The target is a MarR family transcriptional regulator from Syntrophoarchaeum. Its site combines a hydrophobic patch around the N-terminal helix, an acidic helix, and neighboring loops with exposed backbone.

Target sequence: MNELEKMLRVFELFTTALGGSTKDGKILGALWMKGGPMSVYEISDATNLSLTACRNALERLERHYIIKRVKKRGDRKVYYTCEKDITKTIKKVFERLYEDLGVASGIMKGFDGGEDLKLEIDRARRYIERILGGDLNA

Starting antibody Fv: VH: EVQLQQSGPELVKPGASVKISCKASGYDFTTTPMNWVKQSHGKNLEWIGLINPDIDTARYNQKFKGKATLTVDKSSRTAYMELLSLTSEDSAVYYCARILLLSFALDVWGAGTTVTVSS VL: DIQMTQTTSSLSASLGDRVTISCRASQDINKNVHWYQQKPDGTVNLLIFYVSFLHSGVPSRFSGSGSGTDYSLTISNLEQEDIATYFCQQTYREAYTFGGGTKLEIK

In silico complex, binder last:
């Protein structure tokens, strides 16, 4: 396995570990190597993925804070770039999960039929709170 | 074995046009964009543009918009470049080259096509 | 457009020498630099891509390094077959520009 193939496999493992696909990893790899904005056309050319597959993968990656949309001055095209700090991405994923589980816990309040689920949600929130409140801000 | 076979030398008059070809073999032609590169005076390399054969869409160096037109014929696995309104400044060697995915590096080059514009 | 500058246009060295060819970008190109060898017969080969990744079949005596705006190609233990012109190219941003080339001759 050459260096490029090893690098690609690392990105594929990262994206699949977060619930994405190997296509998501291929796109992340292209963005990471570029280190600057790419249009969906440039991403399609770099990855040999259809424009539809690229758009779907970019939506998934954006939802997980792995990439973001970027505007170029005087250009109406949508461009994408990735967050190079992987630890920062992981922190944002946990922060969103903590917030969303808080909303979920609030929905279960006063709902007798859901008390087992609420207990599990609250337990998971406390676990994430320990991770976020301890070492991740150092 | 991946190969890019370019058409032979062209001697053309000013004001004419020329169309040169690049036939791919040994890989799936639709998997990676084809690039064109101009070499002037045996030294200076300039990127002309690329064409994605799967979606038949080209992107150009702004300098070559209106001068060069990139097309493909998927059935013959051939990329084409047409140069319009030729002048002596268009006399050069023109290469086709394919992209190494992810990096946009040019991993396989044709042997080049010499275009000579003479009055 | 991003300018790629190879200040050394020609270079003479002896067999067995270690040679370094430099390439400077007009702005940060985030390692999106590739190195090509053009033999005297016009044949062009990719040597190194993305700064330091060795292309398949390229001898390990070729290596690349750099970051930001400053990049280099190193050839250790020069051999006769290394007589060629060497070009850098950036692919950070279109148009994908090349350096002016460095012609290597063996004394």
């Amino acid at each position: 396995m050459n260096e490029l193939e090893k690098m690609l496999r690392v990105f594929e493992l990262f994206t699949t570990a977060l619930g994405g696909s190997t296509k998501d990893g291929k796109i992340l790899g292209a963005l990471w190597m570029k280190g600057g904005p790419m249009s969906v056309y440039e991403i399609s050319d770099a990855t040999n993925l259809s424009l539809t597959a690229c758009r779907n993968a970019l939506e998934r990656l954006e939802r997980h804070y792995i990439i973001k949309r970027v505007k170029k001055r005087g250009d109406r095209k949508v461009y994408y770039t990735c967050e190079k700090d992987i630890t920062k991405t992981i922190k944002k994923v946990f922060e969103r999960l903590y917030e969303d589980l808080g909303v979920a816990s609030g929905i279960m309040k006063g709902f007798d039929g859901g008390e087992d689920l609420k207990l599990e949600i609250d337990r998971a929130r406390r676990y994430i709170e320990r991770i976020l409140g301890g070492d991740l801000n150092a | 074995e991946v190969q890019l076979q370019q058409s032979g030398p062209e001697l053309v008059k000013p004001g004419a046009s020329v169309k040169i070809s690049c036939k791919a073999s040994g890989y799936d032609f639709t998997t990676t964009p084809m690039n064109w590169v101009k070499q002037s005076h045996g030294k200076n390399l300039e990127w002309i543009g690329l064409i994605n054969p799967d979606i038949d869409t080209a992107r150009y160096n702004q300098k070559f918009k209106g001068k060069a037109t990139l097309t493909v014929d998927k059935s013959s696995r051939t990329a084409y470049m047409e140069l319009l309104s030729l002048t002596s400044e268009d006399s050069a060697v023109y290469y086709c080259a394919r992209i190494l995915l992810l990096s946009f590096a040019l991993d396989v080059w044709g042997a080049g096509t010499t275009v000579t514009v003479s009055s | 457009d991003i300018q790629m500058t190879q200040t050394t246009s020609s270079l003479s060295a002896s067999l067995g020498d270690r040679v370094t060819i430099s390439c400077r970008a007009s702005q940060d190109i985030n390692k999106n630099v590739h190195w090509y060898q053009q033999k005297p017969d016009g044949t062009v080969n990719l040597l190194i891509f993305y700064v330091s990744f060795l292309h398949s079949g390229v001898p390990s005596r070729f290596s690349g390094s750099g970051s930001g705006t400053d990049y280099s190609l190193t050839i250790s233990n020069l051999e006769q077959e290394d007589i060629a012109t060497y070009f850098c190219q950036q692919t950070y941003r279109e148009a994908y520009t090349f350096g002016g080339g460095t012609k290597l001759e063996i004394k």

Every structure here is predicted, and every outcome is computed from those models rather than measured. Numbering runs sequentially along each chain, without an antibody scheme. Binder residues carry VH or VL, and all others belong to the target. Each candidate is made from the baseline, the best design so far.

What happens when VH Leu102Gln is paired with VL Arg93Tyr? The CDR-H3 leucine rests against Leu4, Leu8 and Ala30 and bonds backbone to backbone with Ala46, while the CDR-L3 arginine sits near the like-charged Lys72.

The modelled interaction gets weaker. Glutamine adds a hydrogen bond to the Lys26 backbone but leaves Ala30, and tyrosine lies against Lys72. Placing an amide among hydrophobic residues may cost more than relieving the repulsion gains.

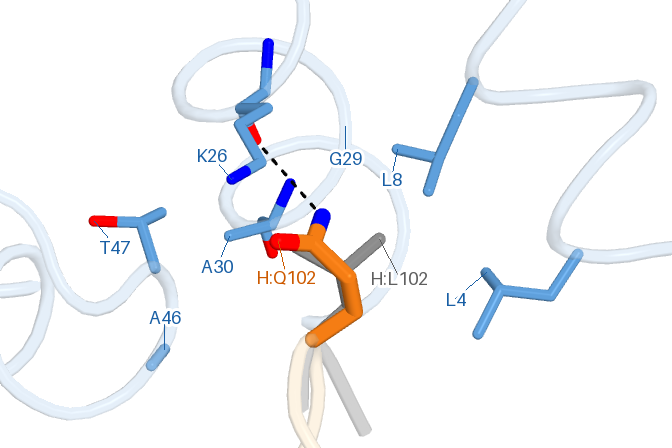
VH Leu102Gln, old side chain gray and new orange, with target residues including Leu4, Leu8 and Ala30 in blue. The close-ups each come from a single predicted structure, whose polar contacts are dashed; the discussion ignores those that don't recur across predictions.

How do VH Leu50Gln and VL Tyr92Trp fare? The CDR-H2 leucine only grazes Asp45, and the CDR-L3 tyrosine contacts Lys34 and Gly36.

This candidate ranks lower. Glutamine hydrogen-bonds to Asp45 and the tryptophan backbone to Lys34, but VL Asn32 and VL Tyr50 lose their bonds to the Met33 backbone. The larger ring may unsettle its neighbors.

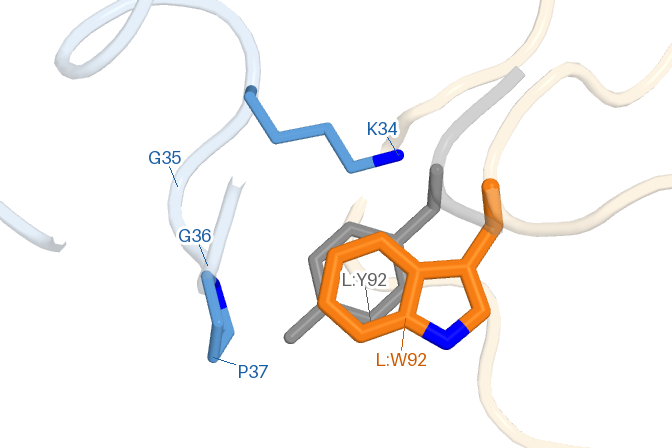
VL Tyr92Trp beside target Lys34, Gly35 and Gly36.

What follows from VH Thr31Ser in CDR-H1 and VH Ser103Val in CDR-H3? The original residues just brush Asn48 and Met33, respectively.

The modelled interaction gets stronger, and both mutations enter the baseline. VH Ser31 bonds through its backbone to Asn48, while valine nestles against Leu4 and Met33. A nonpolar side chain plausibly suits that patch better than a hydroxyl, though either mutation could supply the gain.

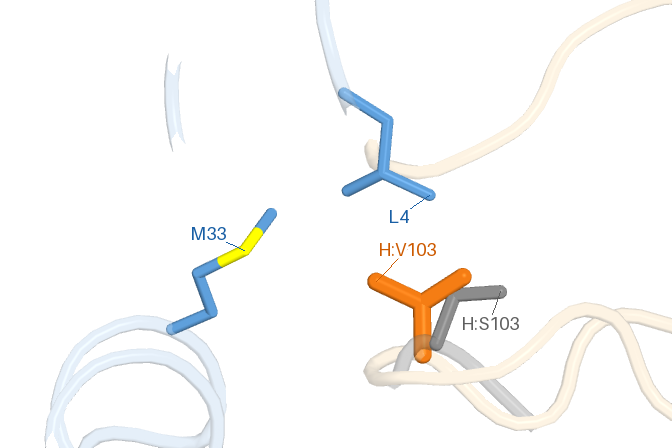
VH Ser103Val with target Leu4 and Met33.

Where does a candidate with VH Asp54Asn and VH Ile99Thr rank? The CDR-H2 aspartate scarcely reaches Asn48, and the CDR-H3 isoleucine makes no lasting contact.

It ranks higher and becomes the baseline. Asparagine hydrogen-bonds to the backbone and side chain of Asn48, while threonine stays off the target. An amide can donate hydrogen bonds where a carboxylate cannot, which may explain the result, although an indirect contribution from threonine remains possible.

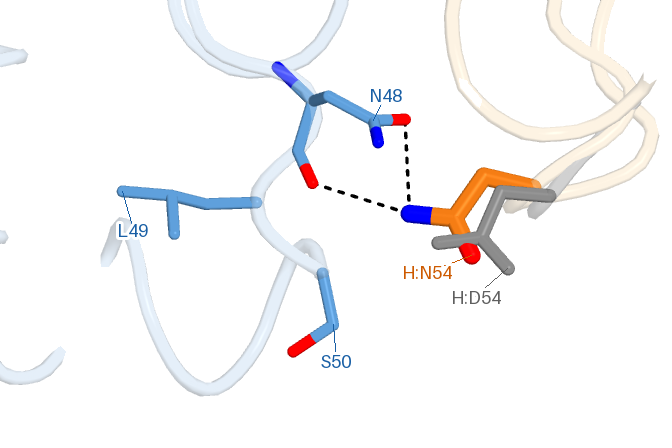
VH Asp54Asn near target Asn48, Leu49 and Ser50.

What about VH Ile55His with VL Asn30Arg? The CDR-H2 isoleucine touches Leu51, and the CDR-L1 asparagine now bonds to Lys84 and the Lys34 backbone.

The ranking hardly moves, so the baseline stays. Histidine bonds to Ser44, arginine reaches the Gly35 backbone, and VH Asn54 loses its bond to the Asn48 backbone. This looks like an even exchange.

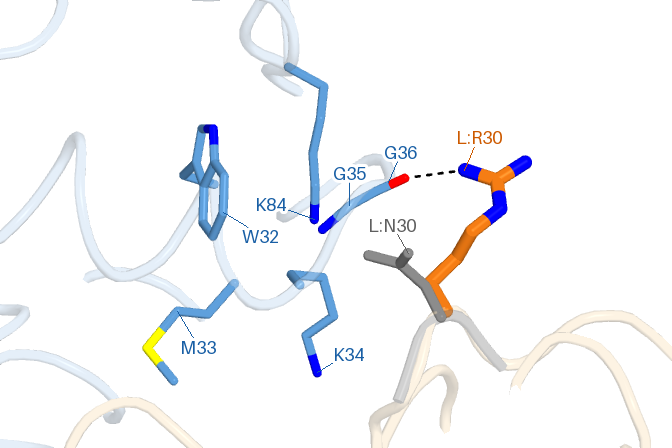
VL Asn30Arg with target Lys34, Gly35 and Lys84.

How does CDR-H2 respond to VH Asn52Arg and VH Arg59Tyr? The existing asparagine hydrogen-bonds to Asp45, while the existing arginine forms a salt bridge with it and leans on Glu42.

The modelled interaction gets much weaker. Yet VH Arg52 makes its own salt bridge to Asp45 and bonds to Ser44, Asn48 and Leu49, and tyrosine also bonds to Asp45. VH Pro33, VH Ile55 and VH Leu101 each lose packing, suggesting that the relocated arginine disturbs the surrounding fit.

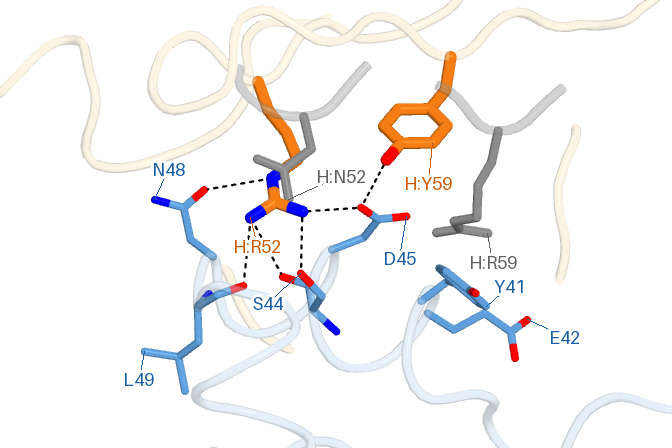
VH Asn52Arg and VH Arg59Tyr around target Glu42, Ser44 and Asp45.

What if the same positions, with their contacts to Asp45 and Glu42, instead receive VH Asn52His and VH Arg59Asn?

The candidate ranks far lower. Histidine lies against Asp45 and bonds to Asn48, while VH Asn54 loses its bonds there. VH Asn59 offers Asp45 only a neutral hydrogen bond. The original pairing appears well matched to the acidic helix, though neither candidate separates the two positions.

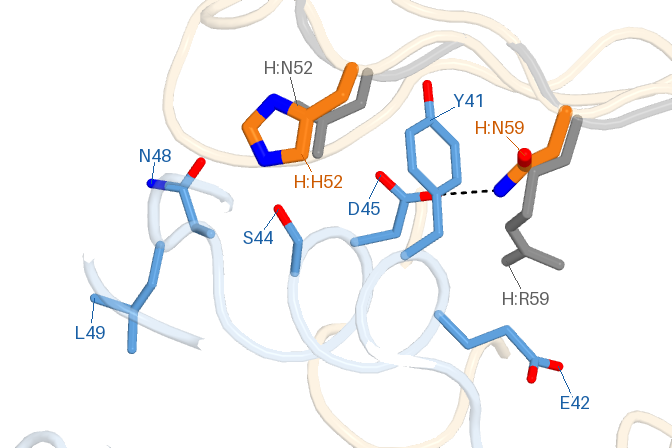
VH Asn52His and VH Arg59Asn around target Glu42, Asp45 and Asn48.

What comes of VH Leu50Arg with VH Leu102Tyr? The first leucine skims Asp45, and the second sits among Leu4, Leu8 and Ala30.

The modelled interaction is about unchanged, and neither mutation is kept. The new arginine gains a salt bridge to Asp45 as VH Arg59 loses its own. Tyrosine gives up Leu4 but reaches Lys26, Met33 and Thr47, preserving the Ala46 backbone bond. Contacts seem to be redistributed without net benefit.

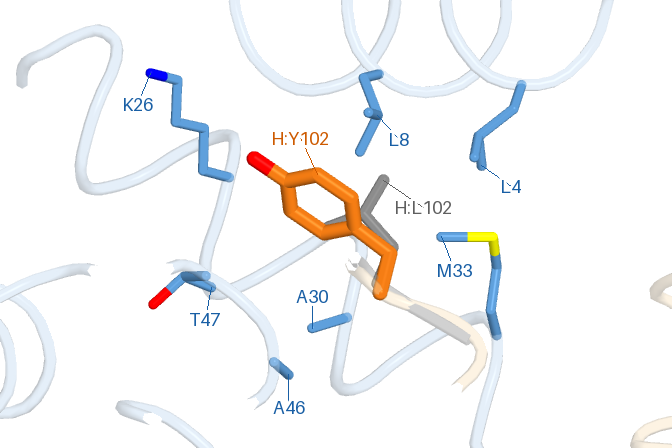
VH Leu102Tyr among target Leu8, Lys26, Ala30 and Met33.

How does CDR-H3 take VH Leu101Ser and VH Phe104Ile? The leucine contacts Ala46 and Asn48, and the phenylalanine covers Asp45 and Ala46.

Together they rank lower. Isoleucine retains the ring's partners, but serine makes only glancing contacts, and VH Asn52 loses its bond to Asp45. The smaller side chains probably fill this region less well.

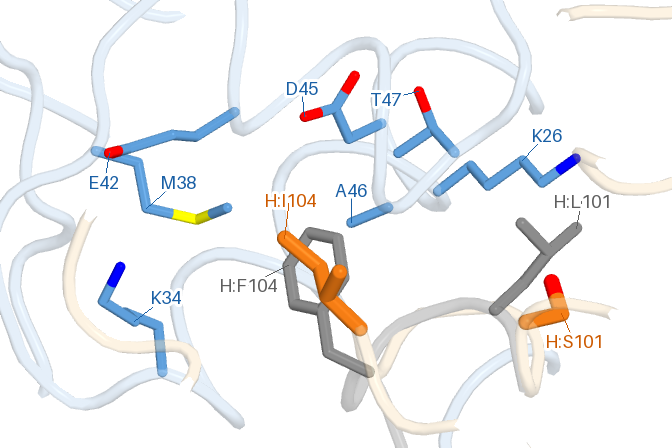
VH Phe104Ile and VH Leu101Ser near target Asp45, Ala46 and Thr47.

What is the effect of VH Leu100Val in CDR-H3 and VL Phe49Met in the framework? Both original residues press against Leu4.

The modelled interaction strengthens, and the baseline takes both. Methionine stays against Leu4 while valine nearly withdraws. VL Phe53 now reaches Leu4, VH Leu101 meets Thr47, and VL Asn30 bonds to the Met33 backbone. Reduced bulk may let these neighbors settle closer, but neither mutation can be credited alone.

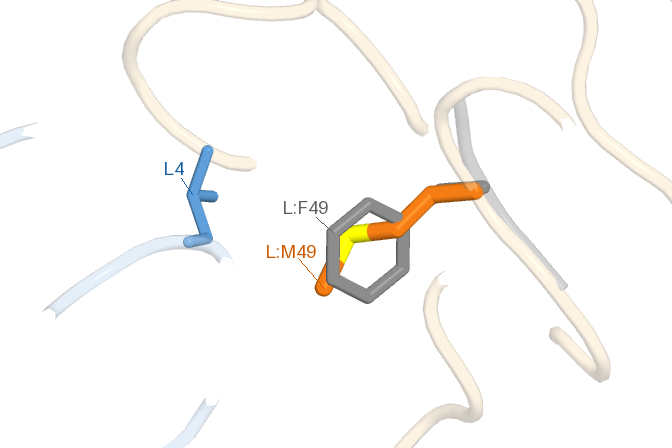
VL Phe49Met beside target Leu4.

Do VL Asn30Gln and VL Tyr50Trp shift the ranking? The asparagine bonds to the backbone of Met33 and Lys34, and the CDR-L2 tyrosine rests on Met33 and bonds to its backbone.

The candidate comes out roughly level, leaving the baseline in place. Glutamine trades the backbone bonds for contact with Gly35. Tryptophan preserves the tyrosine's interactions and adds Trp32, perhaps offsetting that loss.

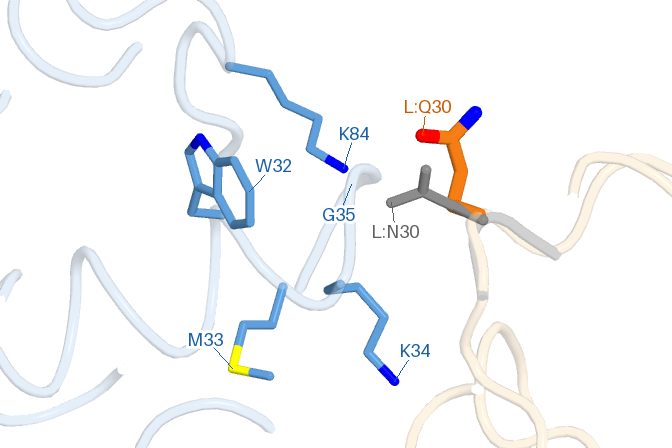
VL Asn30Gln near target Met33, Lys34 and Gly35.

How do VH Ser31Tyr and VH Leu101Trp compare with the baseline? The serine backbone bonds to Asn48, and the leucine spans Ala46, Thr47 and Asn48.

A weaker modelled interaction results. Tyrosine keeps the backbone bond and lies against Asn48, but tryptophan contacts Leu8 instead of the leucine's partners, and VH Asn54 loses its bonds to Asn48. The indole may be too large for the space leucine occupies.

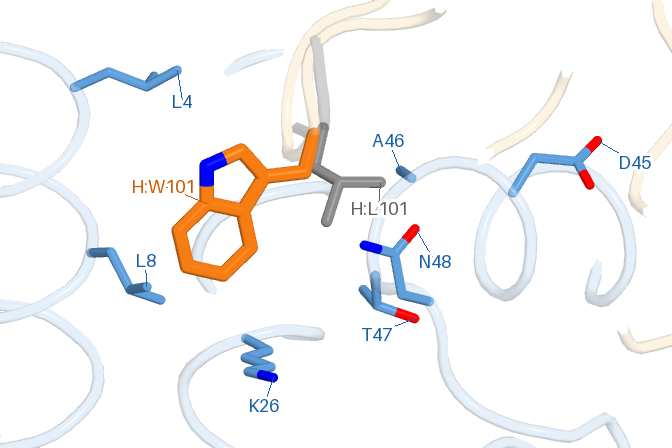
VH Leu101Trp with target Leu8, Ala46, Thr47 and Asn48.

What do VL Asn32Gly and VL Phe53Leu bring? The CDR-L1 asparagine bonds to the backbone of Met33 and Lys34, and the CDR-L2 ring touches Glu3, Leu4 and Met7.

They rank lower. Glycine has no side chain to make those bonds, and leucine falls short of Met7. Either loss could account for the decline.

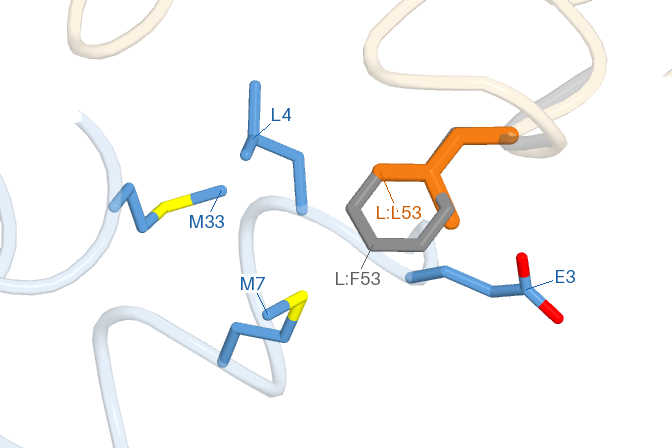
VL Phe53Leu beside target Glu3, Leu4 and Met7.

Where do VH Val100Ala and VH Leu101Tyr lead? The valine lightly brushes Leu4, while the leucine lies along Ala46, Thr47 and Asn48.

The modelled interaction weakens. Alanine has no persistent contact, and tyrosine keeps Thr47 but exchanges Ala46 and Asn48 for Leu8 and Lys26. As with tryptophan, an aromatic ring seems to fit the leucine's place poorly, though alanine may share responsibility.

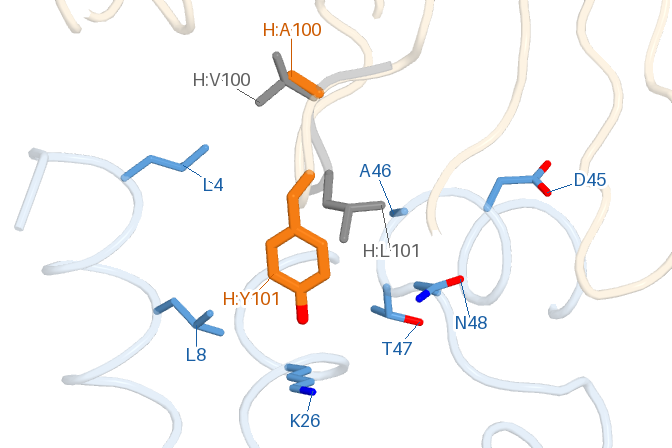
VH Leu101Tyr and VH Val100Ala with target Leu4, Leu8, Lys26 and Thr47.

What results from VH Leu102Met with VH Phe104Thr? The leucine meets Leu4, Leu8 and Ala30, and the phenylalanine lies over Asp45 and Ala46.

This pair ranks lower than the baseline. Methionine keeps most of the leucine's contacts, swapping Leu4 for Gly29, whereas threonine no longer engages the target. Losing the ring's coverage is the likelier cause, though it is not isolated.

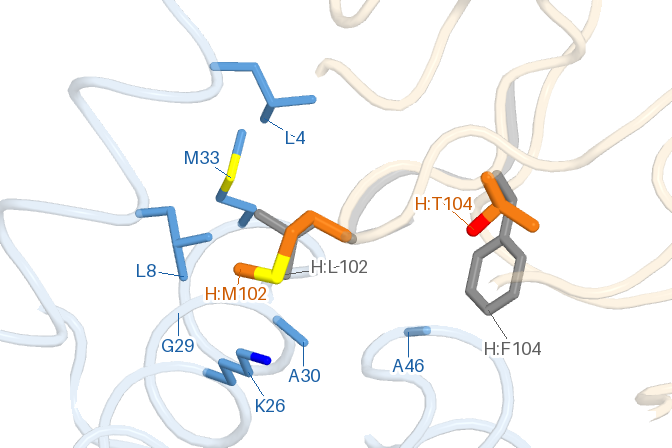
VH Leu102Met and VH Phe104Thr near target Leu8, Gly29, Ala30 and Ala46.

How does VL Tyr50Arg combine with VL Tyr96Phe? The first tyrosine contacts Met33 and bonds to its backbone, and the second, in CDR-L3, grazes Glu42.

The modelled interaction becomes weaker. Arginine keeps the Met33 interactions, while phenylalanine is out of steady contact. Nearby, VH Val103 leaves Met33 and VL Met49 leaves Leu4. A charge may disturb this hydrophobic patch in a way that tryptophan does not.

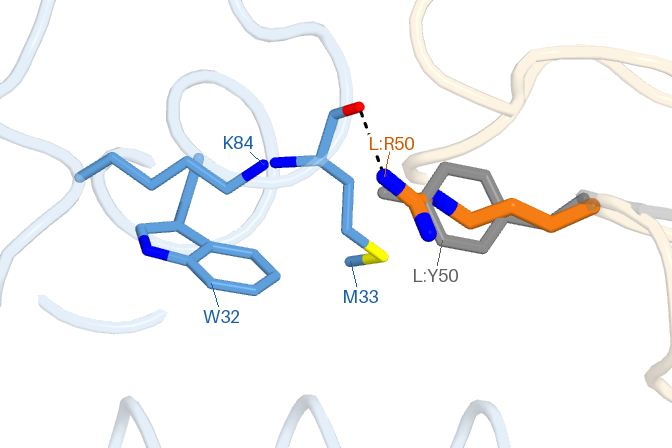
VL Tyr50Arg with target Trp32, Met33 and Lys84.

The best design overall carries VH Thr31Ser, VH Asp54Asn, VH Ile99Thr, VH Leu100Val, VH Ser103Val and VL Phe49Met. It ranks far higher than the start, and its interface is predicted with confidence.

Final sequence: VH: EVQLQQSGPELVKPGASVKISCKASGYDFTSTPMNWVKQSHGKNLEWIGLINPNIDTARYNQKFKGKATLTVDKSSRTAYMELLSLTSEDSAVYYCARTVLLVFALDVWGAGTTVTVSS VL: DIQMTQTTSSLSASLGDRVTISCRASQDINKNVHWYQQKPDGTVNLLIMYVSFLHSGVPSRFSGSGSGTDYSLTISNLEQEDIATYFCQQTYREAYTFGGGTKLEIK

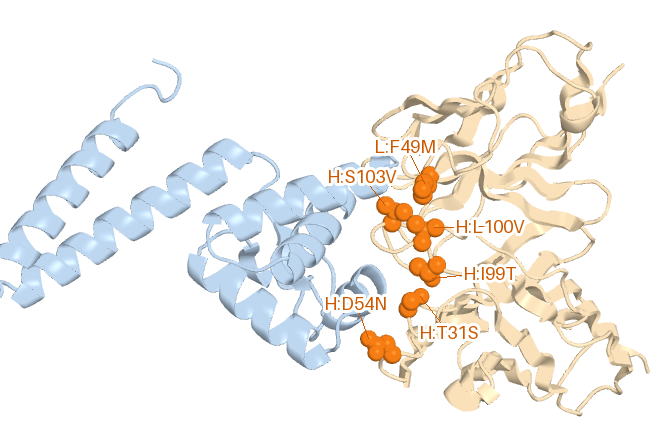
The final complex, target pale blue and binder pale orange, with side chains that differ from the start as orange spheres.

Against this target, the predictions favor a hydrophobic CDR-H3 of well-matched size: VH Leu101 along Ala46 to Asn48, VH Leu102 and VH Val103 in the patch around Leu4, and VH Phe104 over Asp45 and Ala46. At the acidic helix they favor VH Asn52 with VH Arg59, whose joint replacement causes the largest drops, and beside Asn48 a neutral amide, VH Asn54. Around Met33 and Lys34 they favor backbone hydrogen bonds from VL Asn32 and an aromatic residue at VL position 50, with flexible VL Met49 and aromatic VL Phe53 covering the N-terminal helix.

Because the mutations come in pairs, these individual preferences remain inferences. The predictions argue against tiny or aromatic residues at VH position 101, shrinking VH Phe104, and introducing polar or charged groups at the hydrophobic patch. They give little reward to new hydrogen bonds or salt bridges that displace existing contacts.